A binder for this site on a phage tail protein has to cover a chemically mixed surface. Leucine, valine and methionine lie among serines, amides and charged groups, spread over helices and a short loop. Covering the nonpolar atoms can also take water away from their polar neighbors, so each side chain brings both a benefit and a cost.

All structures and binding effects described here come from computation, and none has been measured.

The target sequence is: MKKNECTSLKTALLTPQPVVSEAVLLGTPVWLRRMTAAELIGHEEAMAAAQVEGDPRKASEISIQIIIDSLVQPDGTLIPVEDKPTAAELLAVHDNVVLLEAVGIVKRHAIGRLEDAEKN

The starting design, a 75-residue minibinder, is: GEEDRRTLARLQQIADDHGFKNPALLKGLDKLERGEAVTEAERKALEFFRAFVAIFAEELARAFQRIIEKNEARN

Folding the sequences together gives this model.
Amino acid sequence: MKKNECTSLKTALLTPQPVVSEAVLLGTPVWLRRMTAAELIGHEEAMAAAQVEGDPRKASEISIQIIIDSLVQPDGTLIPVEDKPTAAELLAVHDNVVLLEAVGIVKRHAIGRLEDAEKN
Amino acid sequence: GEEDRRTLARLQQIADDHGFKNPALLKGLDKLERGEAVTEAERKALEFFRAFVAIFAEELARAFQRIIEKNEARN
Repeated sequence: MKKNECTSLKTALLTPQPVVSEAVLLGTPVWLRRMTAAELIGHEEAMAAAQVEGDPRKASEISIQIIIDSLVQPDGTLIPVEDKPTAAELLAVHDNVVLLEAVGIVKRHAIGRLEDAEKN
Repeated sequence: GEEDRRTLARLQQIADDHGFKNPALLKGLDKLERGEAVTEAERKALEFFRAFVAIFAEELARAFQRIIEKNEARN
């Protein structure tokens, strides 16, 4: 019957190697991770709730949160929350168009490499 | 016209990038491209999204508003 193999396999499946990529966001070199499926779903649910509430400022903060949640140290370890800006802080100091573009860049990293070899 | 189509394509990309999955919004954007009447729920979703876009890109939000207004006048 199964013994320690299920525990070892379970641990391996729950501790993936980090996939990190380097990017320049908002004029700053950063390291980005991919968001988990649960994090992406949670983000989409929060956005839907902001729409039901009629709160576009909240929606903008939820959108910017994608950037913050994707930031990691170069080795892929998490950055403590106190060492990252809040979404409101980013909205307060950066040009709006630059923020819009930064979310797009991070979203492409969060999904991983989309079919760039299939463009032809 | 063609400028309106580019504006709507950009808006669709922004909706995707920023996690807008509301079917009323997505269908509303598609109807604007086809010149079809939007439902009340779609109109409310479009108005919310325009307010969101205005936070980031005021000129794009104004182009969006013009498309909405033309669609309402047509329908």

The binder's first helix presents Ile14 and His18, the following loop presents Phe20 and Asn22, and the third helix lays Phe48, Ala51, Phe52, Ile55 and Phe56 against the target. Each candidate carries replacements in the binder and is compared with the reference, the best design so far, from which it is made.

## His18Phe/Phe20Ile

Binder His18 hydrogen-bonds to target Ser63 and touches target Leu100 and Val103, while binder Phe20 rests on target Met47. What does His18Phe/Phe20Ile do?

Predicted binding is far weaker, and the candidate cannot be placed reliably on the target. Losing histidine's polar ring or the loop's aromatic surface could be responsible.

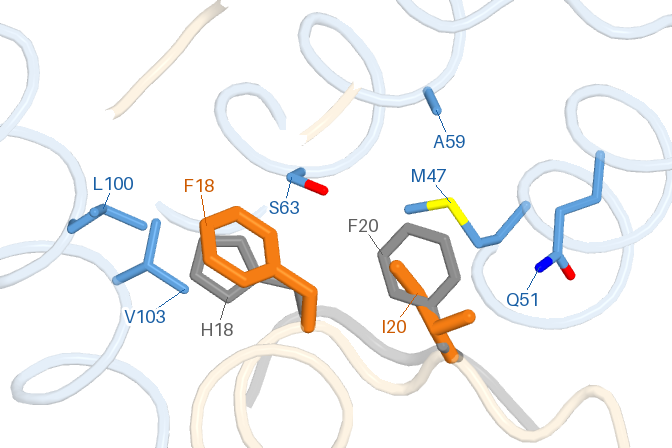
His18Phe/Phe20Ile near target Met47, Ser63 and Leu100, with old side chains gray, new ones orange and target residues blue. Only one of the repeated predictions is pictured each time, with dashes for its possible hydrogen bonds; the description keeps to bonds found in a majority of the models.

## Ile14Val/Asn22Asp

Binder Ile14 leans on target Leu100, and binder Asn22 hydrogen-bonds to target Gln51. How does Ile14Val/Asn22Asp fare?

The pair is predicted to be advantageous and enters the reference. Valine still reaches the leucine, and aspartate keeps the hydrogen bond while also packing against the glutamine. Binder Phe56 gains a backbone hydrogen bond with target Val97. A carboxylate may be the better partner for glutamine's amide, though neither replacement is tested alone.

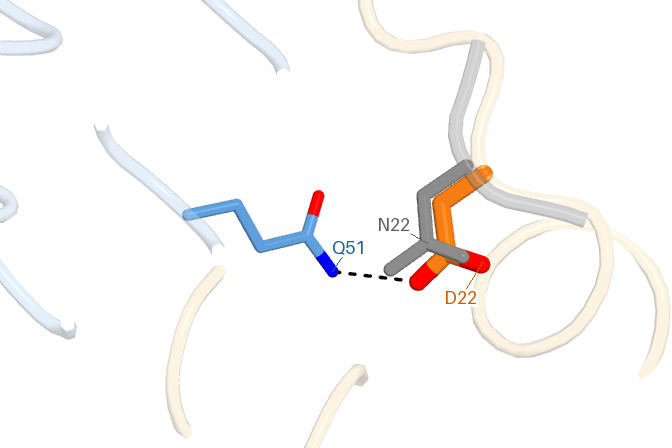
Asn22Asp beside target Gln51.

## Phe48Leu/Phe52Arg/Ala57Gly

Binder Phe48 spans the target's loop around Gly54, Asp55 and Pro56. Binder Phe52 covers target Ala59, Ser60 and Ser63, and binder Ala57 grazes target Val97 and Leu100. What follows from Phe48Leu/Phe52Arg/Ala57Gly?

The predicted effect is strongly negative, with no dependable bound arrangement. Removing two rings and bringing a charge into the interface probably disrupts the packing.

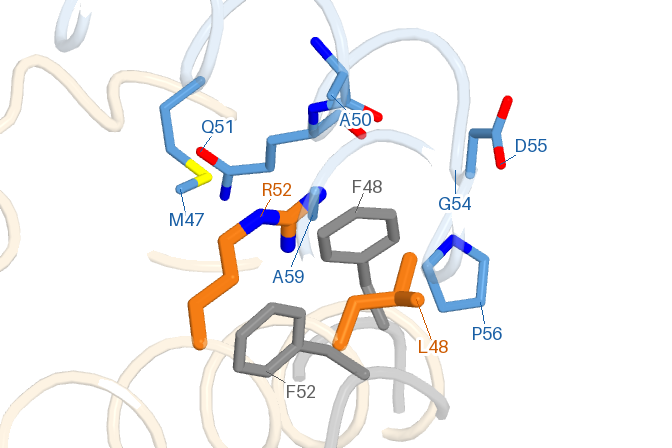
Phe48Leu/Phe52Arg near target Gln51, Pro56 and Ala59.

## Asp17Leu/Ile55Asn

Binder Asp17 touches target Gly104 and forms a salt bridge with target Arg108. Binder Ile55 lies against target Pro56 and Ser60. What if Asp17Leu/Ile55Asn reverses their polarities?

This is predicted to be severely damaging, and the binder's position becomes uncertain. The loss of either the charge pair or isoleucine's nonpolar packing could explain it.

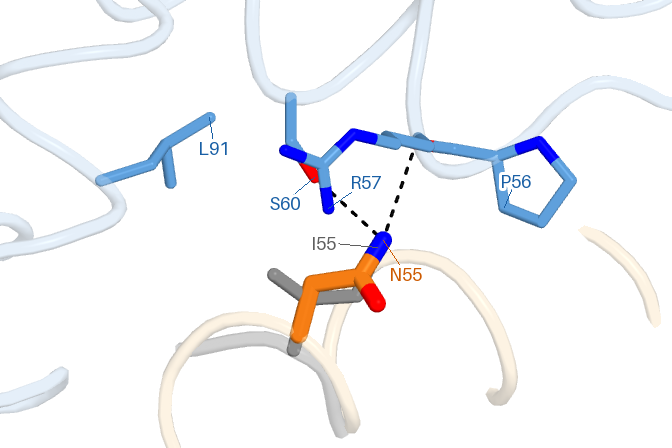
Ile55Asn with target Pro56, Arg57, Ser60 and Leu91.

## Val14Ala/Asp17Trp

How does the complex respond to Val14Ala/Asp17Trp, which shrinks the side chain on target Leu100 and puts a large ring in place of target Arg108's salt-bridge partner?

The candidate is predicted to bind much more weakly and yields no trustworthy complex. Alanine may be too short to reach the leucine, and tryptophan cannot supply aspartate's charge.

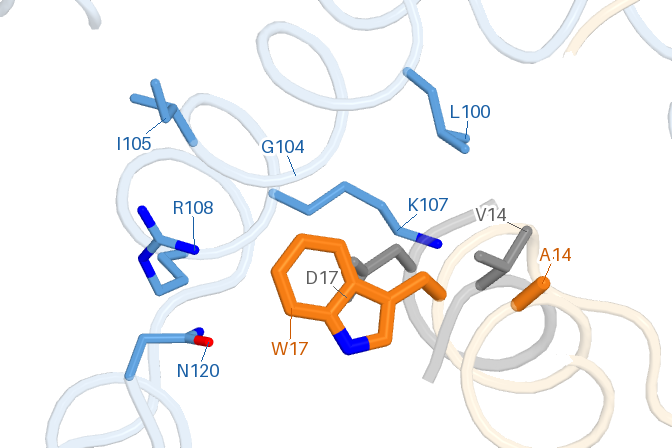
Val14Ala/Asp17Trp near target Leu100, Gly104 and Arg108.

## Val14Tyr/Ala57Thr

Binder Val14 sits against target Leu100, which binder Ala57 only brushes. What comes of enlarging both with Val14Tyr/Ala57Thr?

Predicted binding is weaker. Tyrosine keeps the leucine contact, and binder Asp16 gains a salt bridge to target Lys107. However, binder Asp17 leaves target Gly104, and binder Phe56 loses target Val97 and Leu99. The new hydroxyls may be awkward to accommodate, but the contacts do not settle the cause.

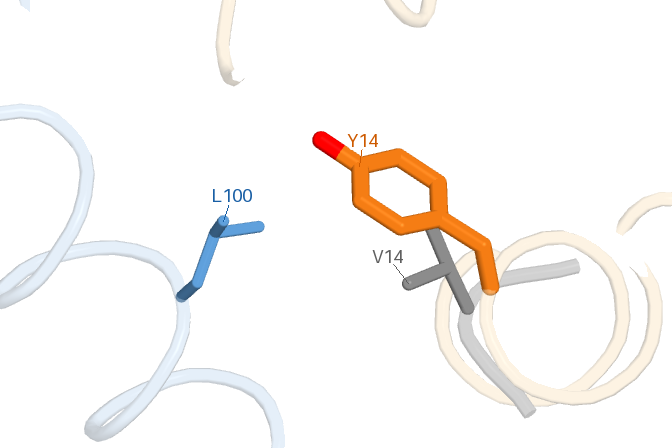
Val14Tyr beside target Leu100.

## His18Ser/Phe20Leu

Two binder rings meet the target here, His18 at target Ser63, Leu100 and Val103, and Phe20 at target Met47. What happens with the smaller side chains of His18Ser/Phe20Leu?

They are predicted to destabilize the complex greatly. Leucine still meets the methionine, but serine only skims the surface, and binder Lys21, Phe48 and Phe52 all lose some packing. Serine probably leaves too much of histidine's space empty.

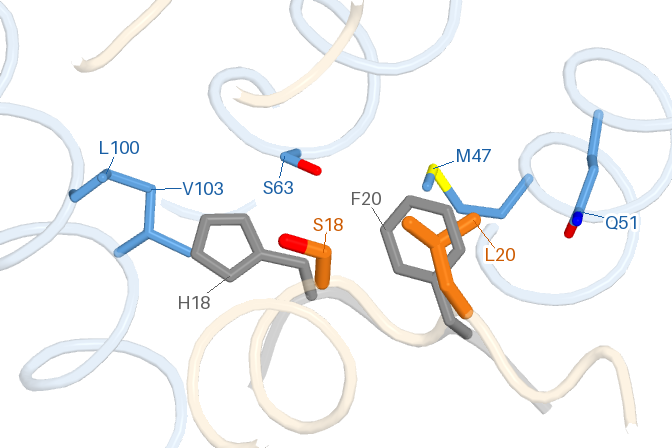
His18Ser/Phe20Leu among target Met47, Ser63, Leu100 and Val103.

## Val14Ile/His18Phe/Phe56Tyr

Binder Phe56 nestles among target Ser60, Ile64, Asn96, Leu99 and Leu100, sharing that last leucine with binder Val14 and His18. Where does Val14Ile/His18Phe/Phe56Tyr lead?

The predicted effect is negative. Binder Phe18 retains histidine's packing without its hydrogen bond. Binder Tyr56 bonds to target Ser60 but loses target Ile64, Asn96 and Leu100, suggesting that a hydroxyl fits poorly in this largely nonpolar patch.

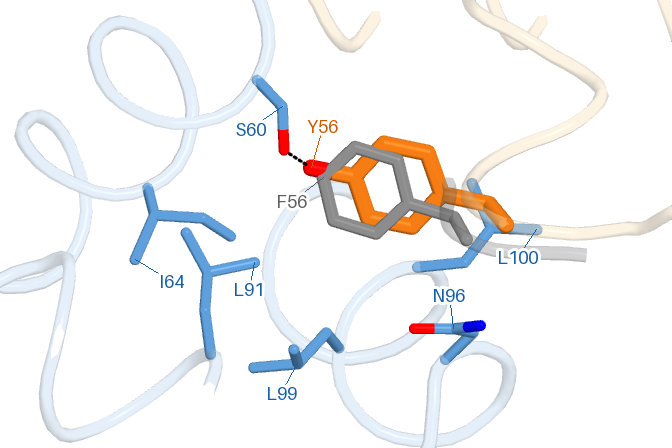
Phe56Tyr among target Ser60, Ile64, Leu99 and Leu100.

## Phe48Ser/Ala57Leu

Binder Phe48 has a broad footprint around the target's Gly54 loop, whereas binder Ala57 hardly reaches target Val97 and Leu100. What does shifting bulk between them with Phe48Ser/Ala57Leu do?

Binding is predicted to be far weaker, and no reliable placement emerges. A likely reason is that serine cannot cover the loop as a ring does.

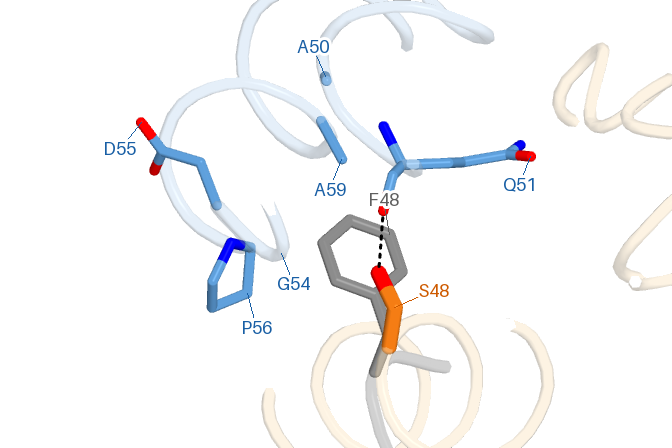
Phe48Ser near target Gln51, Gly54, Asp55 and Pro56.

## Arg10Asn/Ala51Gly

Binder Arg10 lightly touches target Val97 and Leu100, and the methyl of binder Ala51 rests on target Pro56. How much does Arg10Asn/Ala51Gly matter?

It is predicted to be highly damaging. Asparagine makes no lasting contact, glycine scarcely reaches the proline, and binder Phe56 loses its backbone bond to target Val97. Glycine may cost both packing and helix stability, although its effect is not isolated.

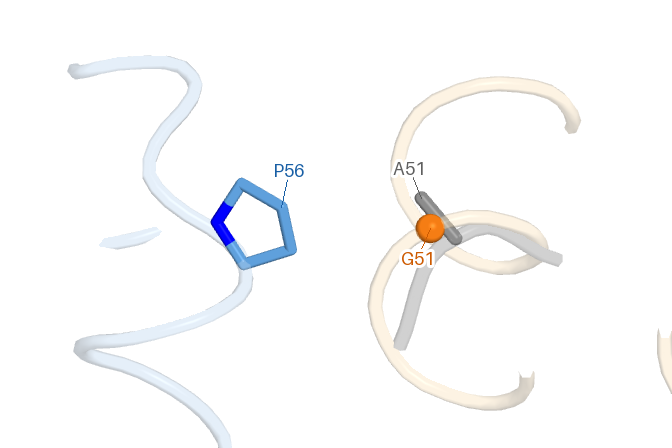
Ala51Gly beside target Pro56.

## Gln13Lys/Ala45Ser

At the rim, binder Gln13 grazes target Arg108 and binder Ala45 grazes target Gln51. What is the effect of Gln13Lys/Ala45Ser?

The pair is predicted to be tolerated, with essentially no change, so the reference stays. Serine hydrogen-bonds to the glutamine, while lysine finds no steady partner. A bond at the rim may do little more than replace one to water.

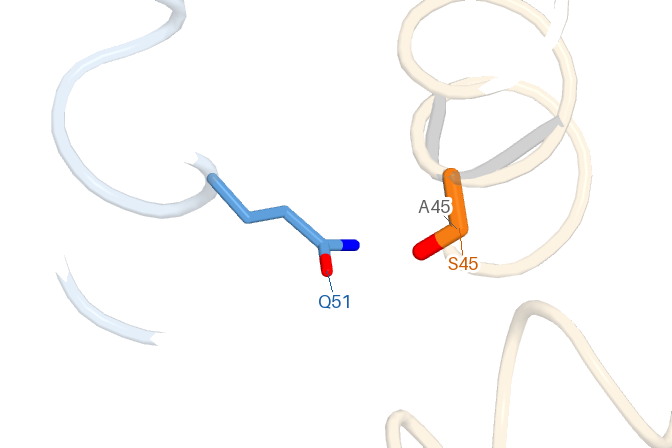
Ala45Ser beside target Gln51.

## Asp16Asn/Asp22Asn/Phe48Leu

Binder Asp16 just reaches target Lys107, binder Asp22 bonds to target Gln51, and binder Phe48 covers the target's loop. How does Asp16Asn/Asp22Asn/Phe48Leu compare?

It is predicted to destabilize the complex severely, leaving no credible bound structure. Every candidate lacking a ring at binder position 48 has fared this way, though the two lost charges may contribute here.

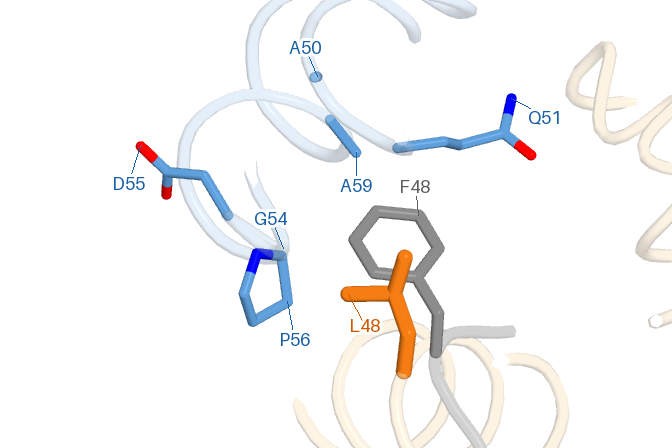
Phe48Leu near target Ala50, Gln51, Asp55 and Pro56.

## Val14Ile/His18Met/Ala57Asn

Binder Val14, His18 and, marginally, Ala57 all meet target Leu100, and the histidine also bonds to target Ser63. What does Val14Ile/His18Met/Ala57Asn change?

Predicted binding is about the same, and the candidate is not carried forward. Isoleucine keeps the leucine contact and asparagine brushes target Asn96. Methionine reproduces histidine's packing and bonds to the serine through its backbone, so binder position 18 apparently does not require a ring.

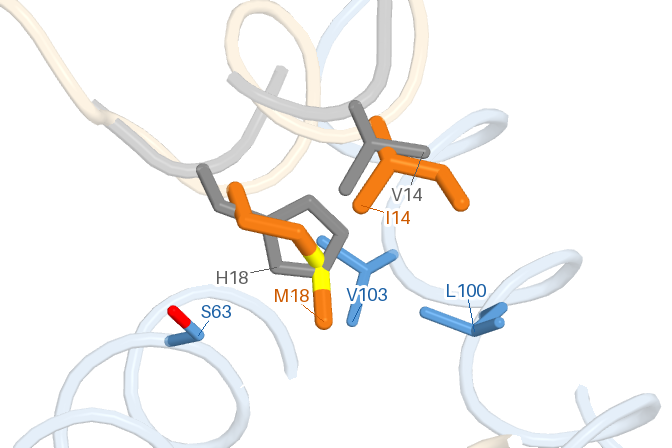
Val14Ile/His18Met with target Ser63, Leu100 and Val103.

## Val14Leu/Ile55Gln

With binder Val14 on target Leu100 and binder Ile55 on target Pro56 and Ser60, what results from Val14Leu/Ile55Gln?

This candidate is predicted to bind more weakly. Leucine preserves valine's contact, and glutamine adds hydrogen bonds to the serine and the proline's backbone, but no longer packs against the serine. Those bonds may not repay the cost of taking an amide out of water.

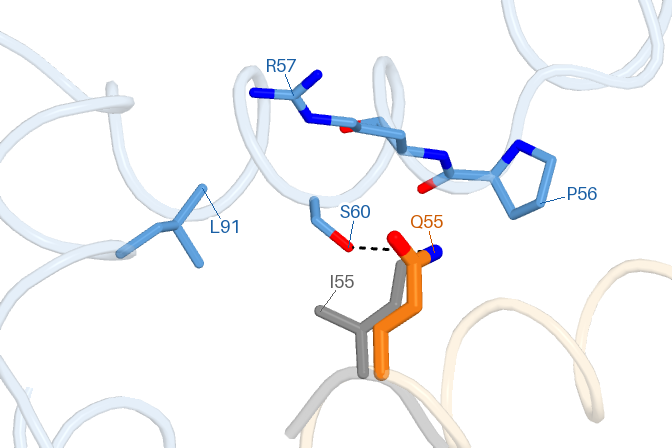
Ile55Gln near target Pro56, Arg57 and Ser60.

## Arg10Trp/Val14Phe/His18Met

Along the binder's first helix, Arg10 skims target Leu100, while binder Val14 and His18 press against it. How does the more hydrophobic Arg10Trp/Val14Phe/His18Met perform?

It is predicted to bind more tightly and becomes the reference. Phenylalanine sits on the leucine, methionine covers target Ser63, Leu100 and Val103, and tryptophan has no persistent target contact. Binder Phe56 moves its backbone bond from target Val97 to target Asn96, and binder Asp17 leaves target Gly104. Since methionine also appears in a neutral candidate, the new rings may supply the gain, but the contacts do not show how.

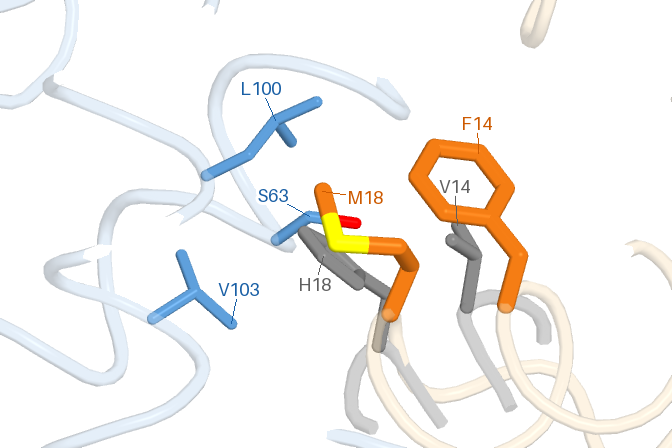
Val14Phe/His18Met with target Ser63, Leu100 and Val103.

## Phe52Ser/Phe56Gln

Binder Phe52 lies over target Ala59, Ser60 and Ser63, and binder Phe56 now counts target Ile64, Leu91 and Leu100 among its neighbors. What if Phe52Ser/Phe56Gln makes both polar?

The predicted effect is sharply negative, and the candidate has no well-defined position on the target. Much of the interface's nonpolar center is presumably gone.

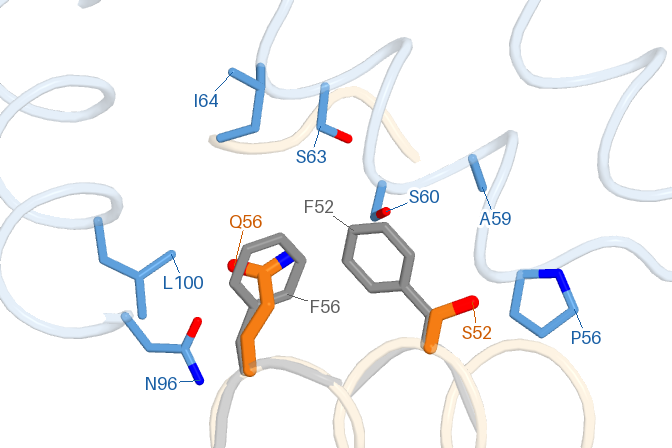
Phe52Ser/Phe56Gln laid onto the reference's pose, near target Ser60, Ser63, Ile64 and Leu100.

## Phe20Glu/Asp22Ser

In the binder's loop, Phe20 contacts target Met47 and binder Asp22 engages target Gln51. What does Phe20Glu/Asp22Ser bring?

Predicted binding is much weaker. Serine keeps the hydrogen bond, but glutamate makes only glancing contact, and binder Phe48 and Phe52 lose some packing. A carboxylate is probably a poor match for methionine's greasy side chain.

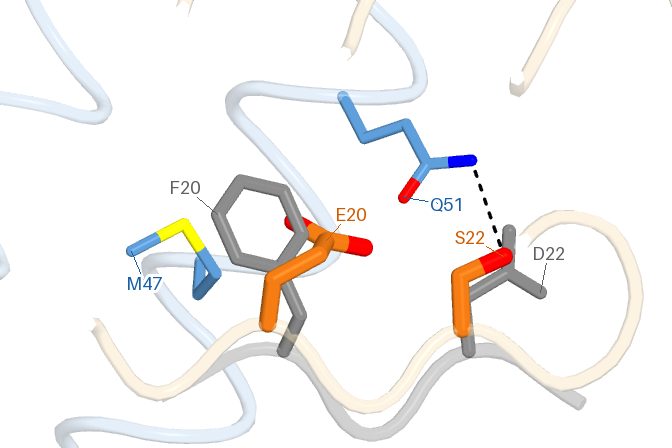
Phe20Glu/Asp22Ser beside target Met47 and Gln51.

## Asp22Asn/Ala51Asp/Phe56Tyr

Binder Asp22 bonds to target Gln51, binder Ala51 touches target Pro56, and binder Phe56 reaches target Ile64. How does Asp22Asn/Ala51Asp/Phe56Tyr turn out?

The combination is predicted to be damaging. The glutamine bond and proline contact survive, but tyrosine again bonds to target Ser60 and loses target Ile64. That repetition casts suspicion on the hydroxyl, although the relocated charge could matter too.

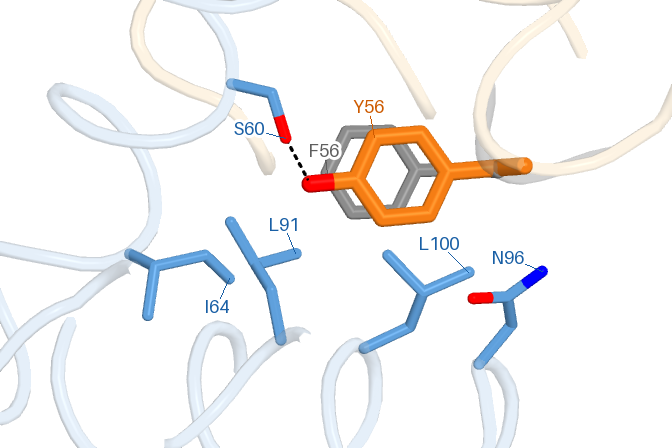
Phe56Tyr among target Ser60, Ile64, Leu91 and Leu100.

## Phe48Tyr/Phe52Tyr

Binder Phe48 lies across the target's loop, and binder Phe52 covers target Ala59, Ser60 and Ser63. What happens when Phe48Tyr/Phe52Tyr adds a hydroxyl to each?

The pair is predicted to stabilize the complex and is kept. Binder Tyr48 hydrogen-bonds to the backbone of target Gln51 and Asp55, staying on the loop while giving up target Ala50 and Ala59. Binder Tyr52 bonds to target Ser63. Both rings seem to find polar partners while keeping most of their packing, though their separate contributions are unknown.

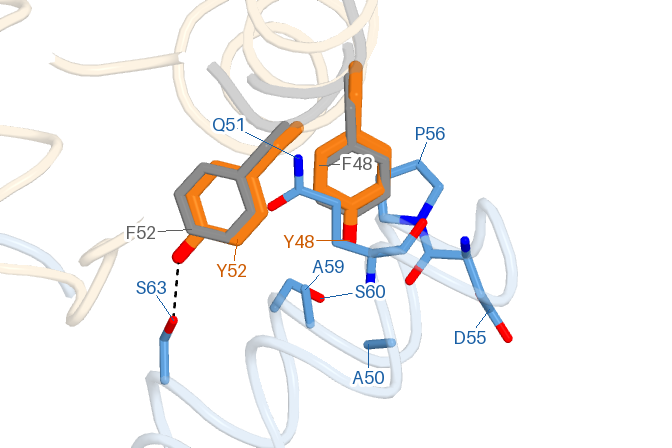
Phe48Tyr/Phe52Tyr with target Gln51, Asp55, Pro56 and Ser63.

## What the target asks of a binder

The best design is this last candidate, predicted to bind far more tightly than the start. It differs from the start by Arg10Trp/Ile14Phe/His18Met/Asn22Asp/Phe48Tyr/Phe52Tyr, and its interface is modelled with confidence.

Its sequence is: GEEDRRTLAWLQQFADDMGFKDPALLKGLDKLERGEAVTEAERKALEYFRAYVAIFAEELARAFQRIIEKNEARN

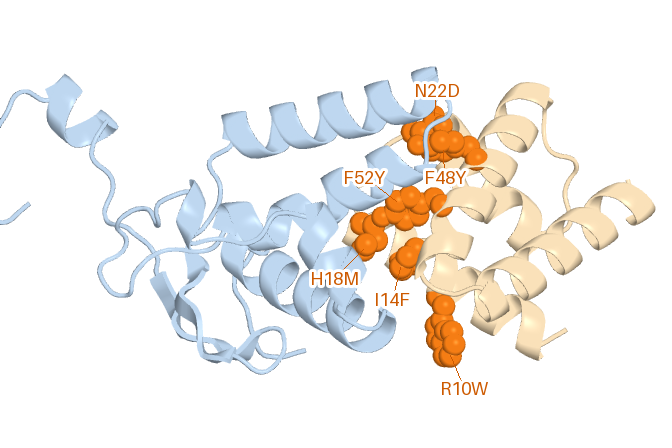
The whole final complex, with the target pale blue, the binder pale orange and side chains that differ from the start as orange spheres.

The predictions favor three aromatic side chains on the binder's third helix, each matched to its surroundings. Tyrosines suit positions 48 and 52, where the target's backbone and its Ser63 offer hydrogen bonds. Phenylalanine suits position 56, facing target Ile64, Leu91 and Leu100. Between these rings, binder Ala51 and Ile55 provide nonpolar cover for target Pro56.

Elsewhere in the binder, the favored combination is phenylalanine at 14 and methionine at 18 around target Leu100, phenylalanine at 20 on target Met47, and aspartate at 22 beside target Gln51. Binder Trp10 comes along without a clear interface role, and both candidates that replace binder Asp17 are predicted to bind far more weakly.

The predictions argue against removing the third helix's rings, shrinking binder positions 14, 18 or 51 to very small residues, and putting polar groups at 20, 55 or 56. Because replacements always come in groups, these preferences are inferences. Taken together, they suggest that a new hydrogen bond pays best here when it comes from a side chain that stays well packed.